Binder design against a mycobacterial ESAT-6-like protein

The surface this binder covers is a long, mostly hydrophobic strip formed by helices of an ESAT-6-like protein from Mycobacteriaceae. Small alanines lie among leucines and aromatic rings, with a few polar and charged residues alongside and a tryptophan-bearing loop at one end.

The target sequence is: MGMDNSLRVDPDVLDHGAAQLHAAHDAIQAALSRAHDSHETLQGAWRGRTADVGAQMWTDVHDKFRRHLDALADNATKLSVAAGLYRGQDASSGADIAQQM

The starting design is a 92-residue, three-helix minibinder: SARKILRLMEQHARDFRELVDLSKAAGDPGLRSLGKAFEGFVDDVEEAIERFRRKLDAAPDDDFEEQDRLSDEAGEALFEALRRFARRLDRL

Computed backbone of the complex, before any changes:
Amino acid sequence: MGMDNSLRVDPDVLDHGAAQLHAAHDAIQAALSRAHDSHETLQGAWRGRTADVGAQMWTDVHDKFRRHLDALADNATKLSVAAGLYRGQDASSGADIAQQM
Amino acid sequence: SARKILRLMEQHARDFRELVDLSKAAGDPGLRSLGKAFEGFVDDVEEAIERFRRKLDAAPDDDFEEQDRLSDEAGEALFEALRRFARRLDRL
């Protein structure tokens, strides 16, 4: 038995996964933008201390959620990079075999 | 007006429900955890909306002082929901 690892990574599956994560990121970003706009409108309907406290609290929540979205986009990029590396690895292995023959 | 604030809170809750649904469906474990935390927040906001609606429906239409007080009460309930949500996010 060779050093063959039974777990093989298909670069097309990785690219599909990256595309799905990008699509999810875009949809969630659009929904977050709508929630932000509705909060801004609600915020404008209140006056005084209530408005100031609400705006501060929403900014904190919005920033935390946005960091999670940024991490999702980074993960999608990592999947695309991995796909390219596996394609390069397969191509190099094929070229080495052809040269030896 | 208090009725306008109620309608805006309802729209805000609907926008969050959409965000919750998308986050939970994304297939990413981190987004599912975030979506569950958001779902808790939406539940808290919807409870505040229902309490505000009931009290506003019971208040006389021309009692502007009471309606203003109810609007401030609803705002404080939203702030408590935001505080609980921020604590959930800190634990993620």

The structures and binding effects described here come from computation rather than measurement, so they are at best reasonable guesses. Each mutant is made from, and compared with, the current lead, meaning the best design so far. Its replacements carry forward only if it becomes the lead.

Q: What happens with D15K in binder helix 1 and L31Y in helix 2?

A: The pair is expected to help, and the mutant becomes the current lead. Y31 keeps leucine's contacts with target I28 and L72 and also reaches L21, H25 and L69. K15 stays against target A35 but gives up aspartate's contact with R34 and hydrogen bond to S38. The ring's wider coverage plausibly explains the gain, though neither replacement is tested alone.

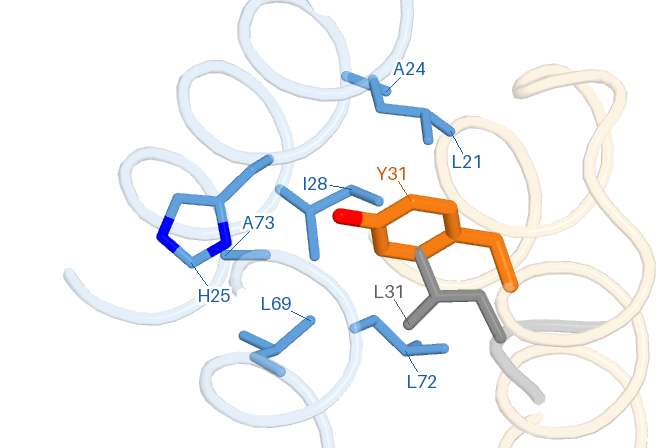
L31Y is shown near target L21, H25, I28, L69 and L72, with the old side chain gray, the new one orange and target residues blue. Throughout, dashed lines are the polar contacts of just the one model drawn; the text follows the consensus of the predictions, so the two can differ.

Q: How do Q11N and A26M in helix 1 fare alongside G75Y in helix 3?

A: They bring a large predicted loss. N11, like glutamine, only grazes target S38, while M26 settles against A24. Where glycine hardly meets the target, Y75 presses on W46, T50 and A51 and hydrogen-bonds to Q43. However, binder H12 loses its packing with target S38, and binder L78 with target W46. The added bulk may disturb the existing fit.

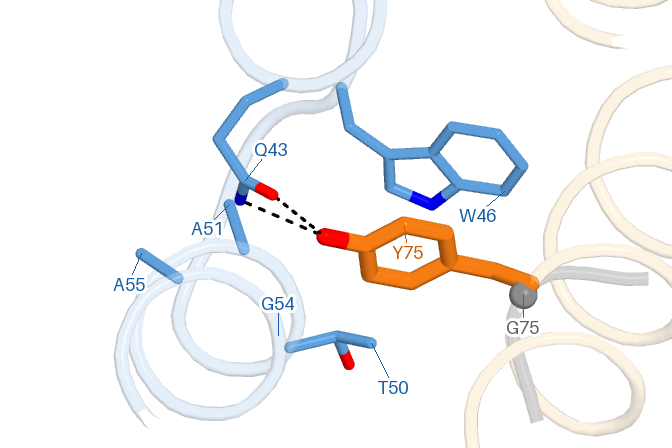
G75Y is shown with target Q43, W46, T50 and A51.

Q: What about L19F and L22Y in helix 1, with S71V in helix 3?

A: Computed binding goes down sharply. F19 retains target A31 but loses leucine's contacts with L32 and F65, and Y22 remains on A27. V71 rests against target W46 in place of a backbone hydrogen bond. Binder H12, K15 and E18 also lose interactions, suggesting that the larger rings may displace helix 1.

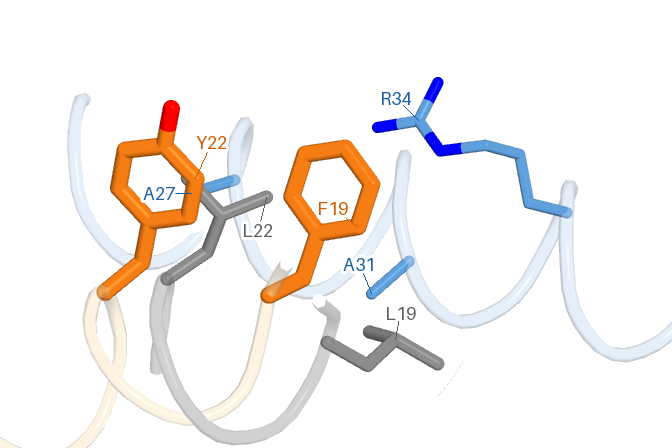
L19F and L22Y are shown near target A27, A31 and R34, with the old binder laid onto the new pose.

Q: What does F79I do in helix 3?

A: It outperforms in silico and joins the current lead. Isoleucine keeps phenylalanine's contacts with target T50, V53 and G54 but drops M57, and binder H12 stops packing against target S38. These losses do not explain the gain; perhaps a smaller, branched side chain sits more comfortably here.

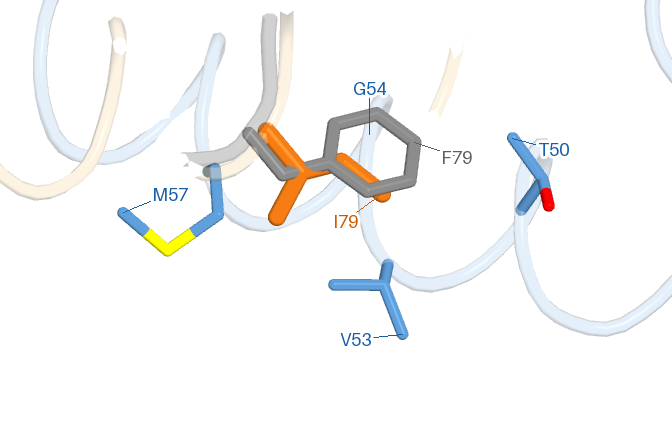
F79I is shown with target T50, V53, G54 and M57.

Q: What follows from M9N in helix 1, D28W in the next loop and G30W in helix 2?

A: The calculation strongly disfavors them. W28 touches target L21 as aspartate does, and W30 reaches L72 and N75 where glycine only brushes L72. N9 keeps target L42 but loses methionine's contact with W46, and binder L8 leaves target T41. A short polar residue may suit this greasy patch poorly, but the tryptophans could also be responsible.

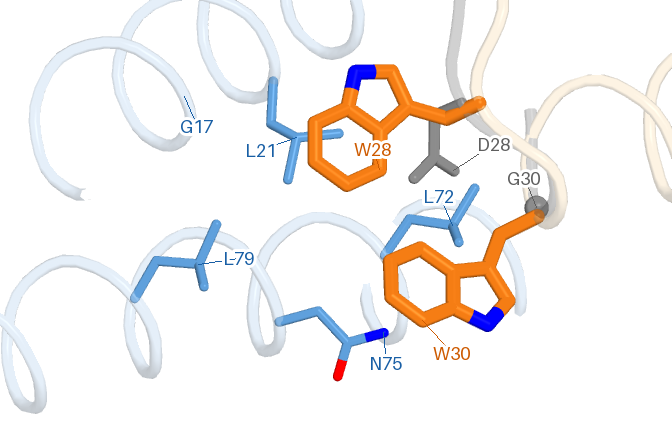
G30W and D28W are shown with target L21, L72 and N75.

Q: How does the design respond to H12W and L19V in helix 1, plus A59V in a loop?

A: There is a predicted gain, and all three enter the current lead. H12 hydrogen-bonds to target S38 and H39 and lies against H39 and L42. W12 spreads across target S38, H39, L42 and W58, with backbone-mediated hydrogen bonds to A35 and S38. V19 keeps target A31 and F65 but releases I28 and L32, while binder position 59 has no lasting contact either way. Better filling by tryptophan is a reasonable inference, although its contribution is not isolated.

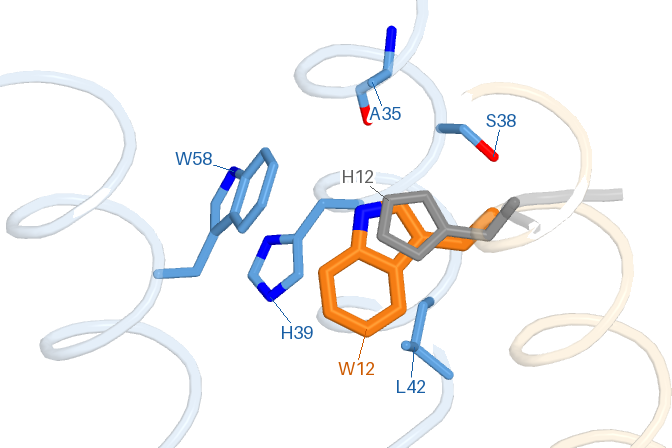
H12W is shown with target A35, S38, H39, L42 and W58.

Q: What comes of K4E and K15G in helix 1, with Y31F in helix 2?

A: Computed binding holds about steady, so the lead stays. E4 loses target A45, and G15 loses R34, A35 and S38. F31 preserves tyrosine's packing without its hydrogen bond to the backbone of target L21, and binder W12 loses its hydrogen bonds too. The lysines and the tyrosine hydroxyl appear dispensable.

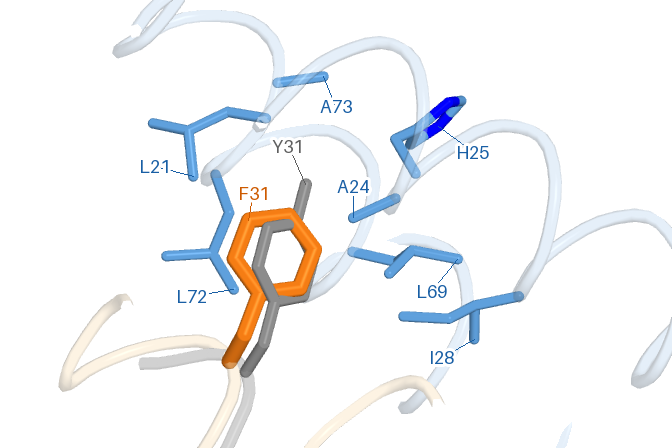
Y31F is shown with target L21, H25, I28, L69 and L72.

Q: What if M9F and E18W in helix 1 accompany G30W?

A: The prediction hardly moves. F9 covers target L42 and W46 as methionine does, and W30 leans on L72. W18 forfeits glutamate's salt bridge to target R34 and only skims A31. Since G30W is tolerated here, it seems unlikely to explain the earlier large loss by itself.

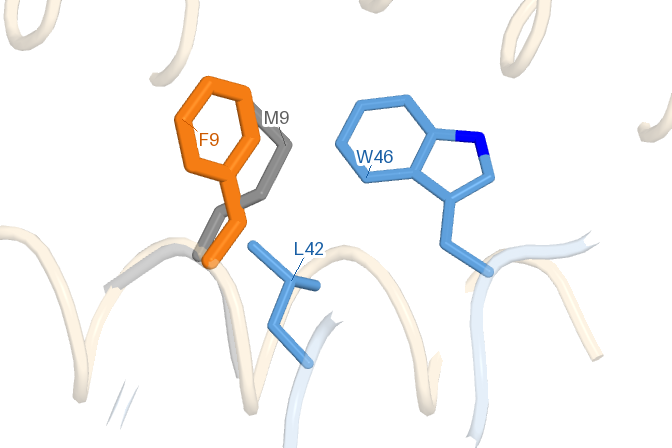
M9F is shown with target L42 and W46.

Q: How does Q11E in helix 1 compare with the current lead?

A: It comes out about even in silico. Both side chains merely brush target S38, so the added negative charge probably has little to act on.

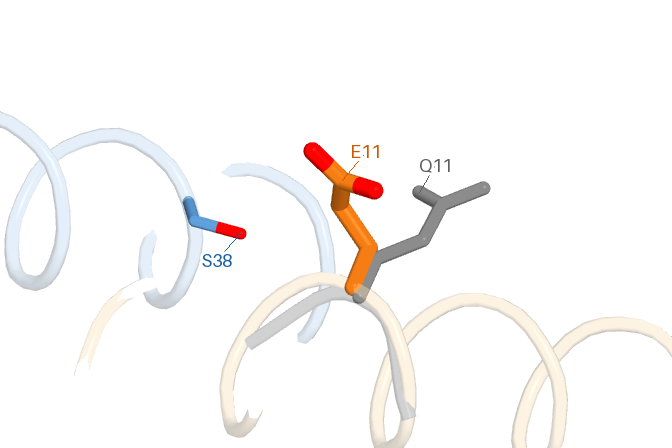
Q11E is shown beside target S38.

Q: And Q11R, combined with G40A in helix 2 and D90E in helix 3?

A: No clear change is predicted. R11 remains at the fringe of target S38, and binder position 40 still makes no sustained contact. The longer acid at 90 preserves the salt bridge to target K64, while binder L92 leaves target H68 at no evident cost.

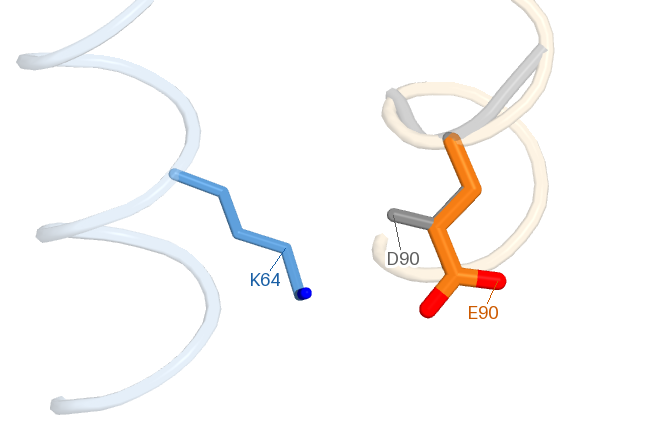
D90E is shown beside target K64.

Q: What is the effect of W12F in helix 1?

A: The calculation has no real preference, and tryptophan stays. Phenylalanine lacks the ring NH and loses the hydrogen bond to the backbone of target A35, but nestles against that residue and still covers S38, H39, L42 and W58. Broad aromatic packing seems to matter more than that bond.

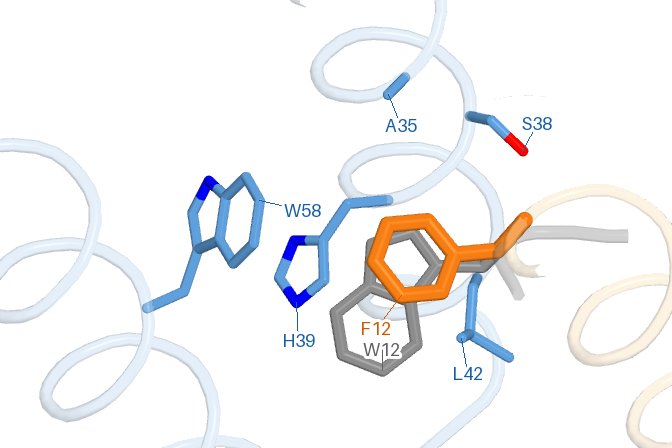
W12F is shown with target A35, S38, H39, L42 and W58.

Q: Where do F41Y in helix 2 and E76D in helix 3 take the design?

A: They are expected to hurt. Y41 meets target W58 as phenylalanine does, and D76 forms a salt bridge with R49 where glutamate only grazes T50. Meanwhile, binder K4 leaves target A45, and binder W12 loses its hydrogen bonds to target A35 and S38. The new salt bridge evidently does not offset whatever the pair costs.

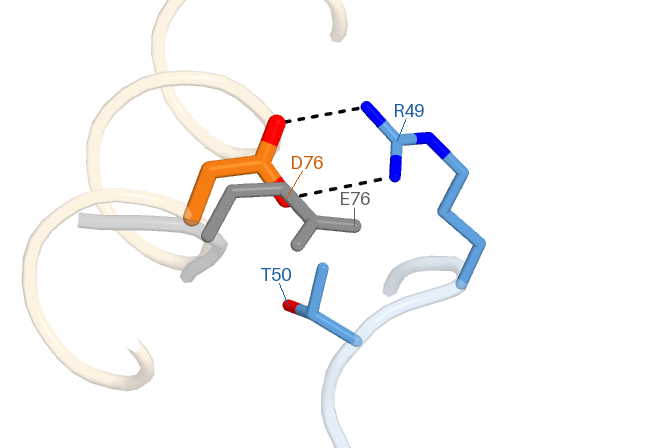
E76D is shown with target R49 and T50.

Q: What does V19Y do in helix 1?

A: It underperforms by a wide margin in silico. Tyrosine keeps target F65 but trades A31 for I28. Binder E18 also leaves target A31, and the hydrogen bonding of binder W12 and Y31 changes. Together with the mutant containing L19F, this suggests that the space between the target helices is too tight here for a ring.

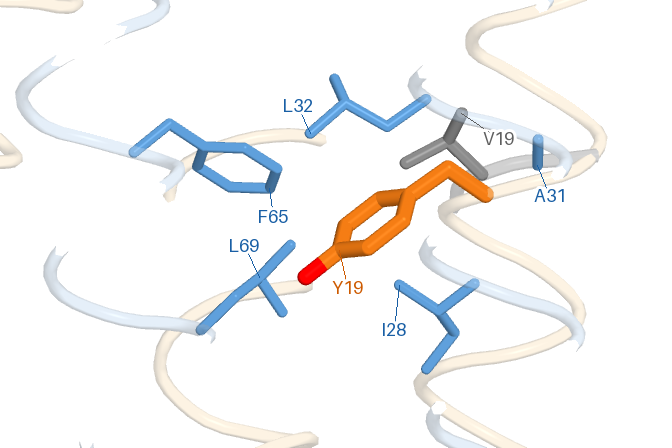
V19Y is shown with target I28, A31, L32, F65 and L69.

Q: How do E76G, L78E and A86L fare, all in helix 3?

A: Computed binding goes down. L86 extends alanine's contact with target K64 to D60 and V61, and G76 stays marginal to T50. E78 exchanges leucine's packing against target W46 for a hydrogen bond to H39. A charge in a hydrophobic site and a helix-loosening glycine are both plausible causes.

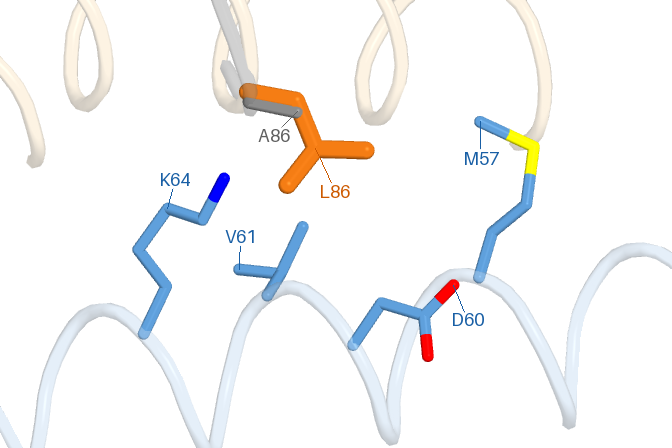
A86L is shown with target M57, D60, V61 and K64.

Q: What happens with I5L, near the start of helix 1?

A: The computed result is essentially a tie. Either isomer lies against target W46. Binder M9 loses target L42 and W46, and binder D72 loses its hydrogen bond to target T50, without an apparent penalty.

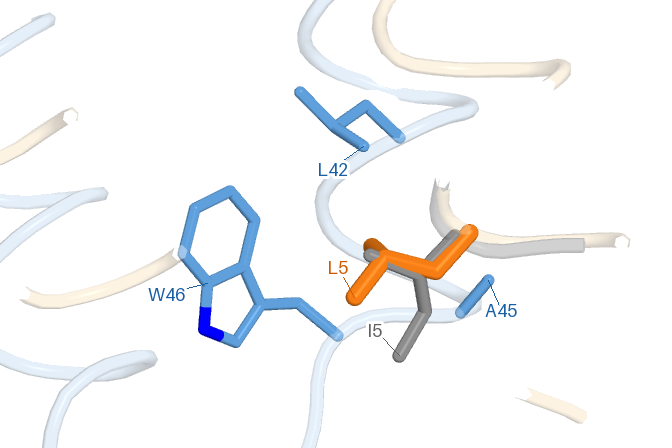
I5L is shown with target L42, A45 and W46.

Q: What about pairing E18W with Y31F?

A: Predicted binding is much the same. W18 again gives up the salt bridge to target R34. F31 loses the hydrogen bond to target L21 but keeps tyrosine's packing and adds A24. This supports the inference that neither polar link is essential.

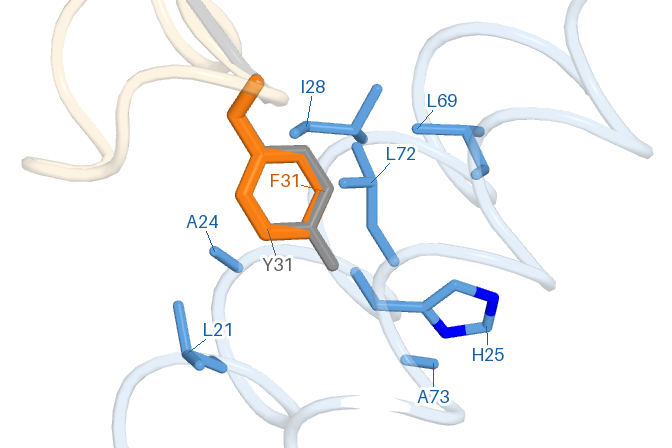
Y31F is shown with target L21, A24, H25, I28, L69 and L72.

Q: How does F41Y behave when its partner is E76S?

A: This mutant is disfavored by the calculation. Y41 remains on target W58, and S76, like glutamate, scarcely reaches T50. Binder K4 and W12 lose the same interactions as in the other F41Y mutant, hinting that the hydroxyl disturbs the fit near target W58. Yet every mutant that replaces binder E76 also underperforms, so the cause remains open.

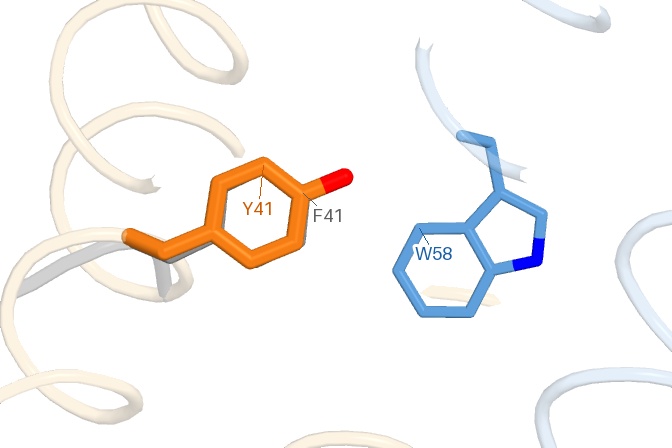
F41Y is shown beside target W58.

Q: What does M9L change in helix 1?

A: Very little, according to the calculation. Leucine takes over methionine's contacts with target L42 and W46, as phenylalanine does, so this site appears to accept several hydrophobic shapes.

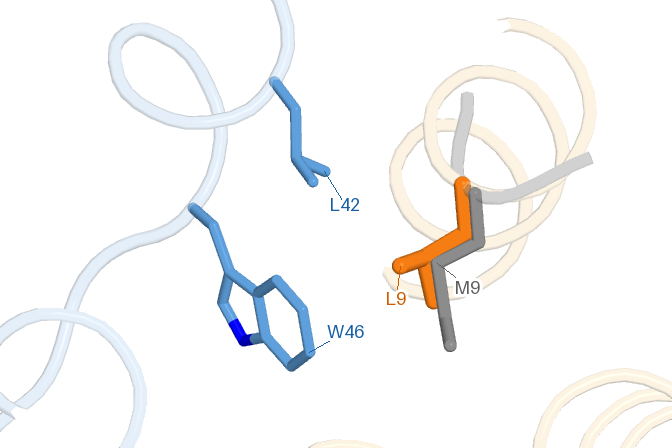
M9L is shown with target L42 and W46.

Q: What is the effect of L34T in helix 2?

A: It gives a predicted loss. Threonine keeps target F65 and H68 and adds a hydrogen bond to H68, but no longer reaches L69. Binder F16 also loses target W58. The polar bond seems a poor exchange for leucine's hydrophobic reach.

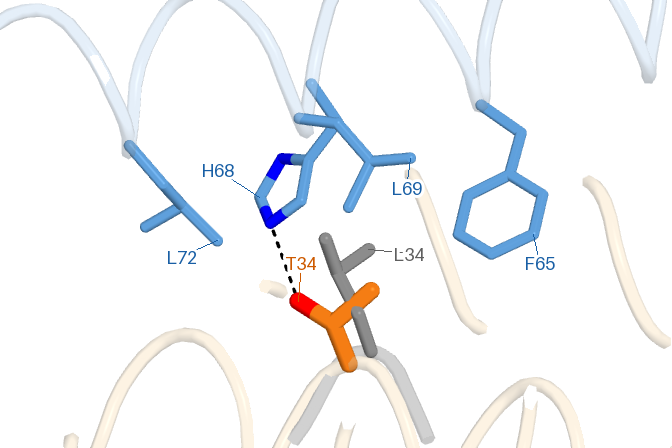
L34T is shown with target F65, H68, L69 and L72.

The best design overall carries H12W, D15K, L19V, L31Y, A59V and F79I. It far outperforms the start in silico, and its interface is predicted with confidence.

Its sequence is: SARKILRLMEQWARKFREVVDLSKAAGDPGYRSLGKAFEGFVDDVEEAIERFRRKLDAVPDDDFEEQDRLSDEAGEALIEALRRFARRLDRL

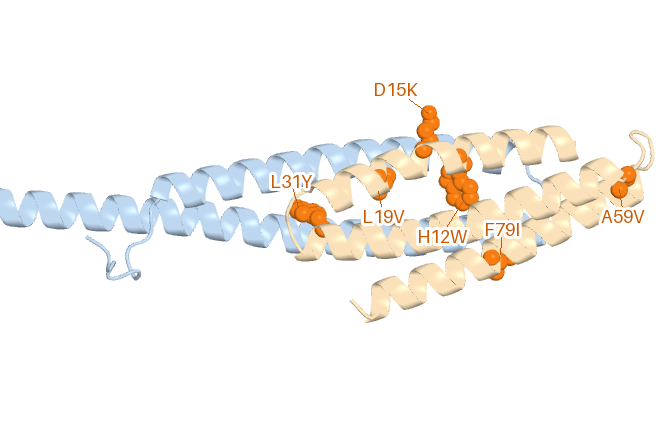
The whole final complex is shown with the target pale blue, the binder pale orange and side chains that differ from the start as orange spheres.

For this target, the predictions favor hydrophobic coverage along the whole strip, with each side chain sized to its site. Aromatic rings suit binder position 12, near target H39, L42 and W58, and position 31, across L21, I28, L69 and L72. Compact aliphatic residues suit binder position 19, by target A31 and F65, and position 79, by T50 and V53. Leucine is preferred to threonine at binder position 34, and hydrophobic residues at 5, 9 and 78 cover target W46. Binder F16, F38, L82, F85 and L89 complete the modelled interface, though no mutant tests them.

The predictions weigh against a ring at binder position 19 and, less certainly because the replacements come in groups, against bulk at 75, added polarity at 9, 41 or 78, and the loss of E76. They are largely indifferent to the charges tried at binder positions 4, 11 and 18, and they do not favor an extra hydrogen bond when it comes at the expense of well-fitted hydrophobic packing.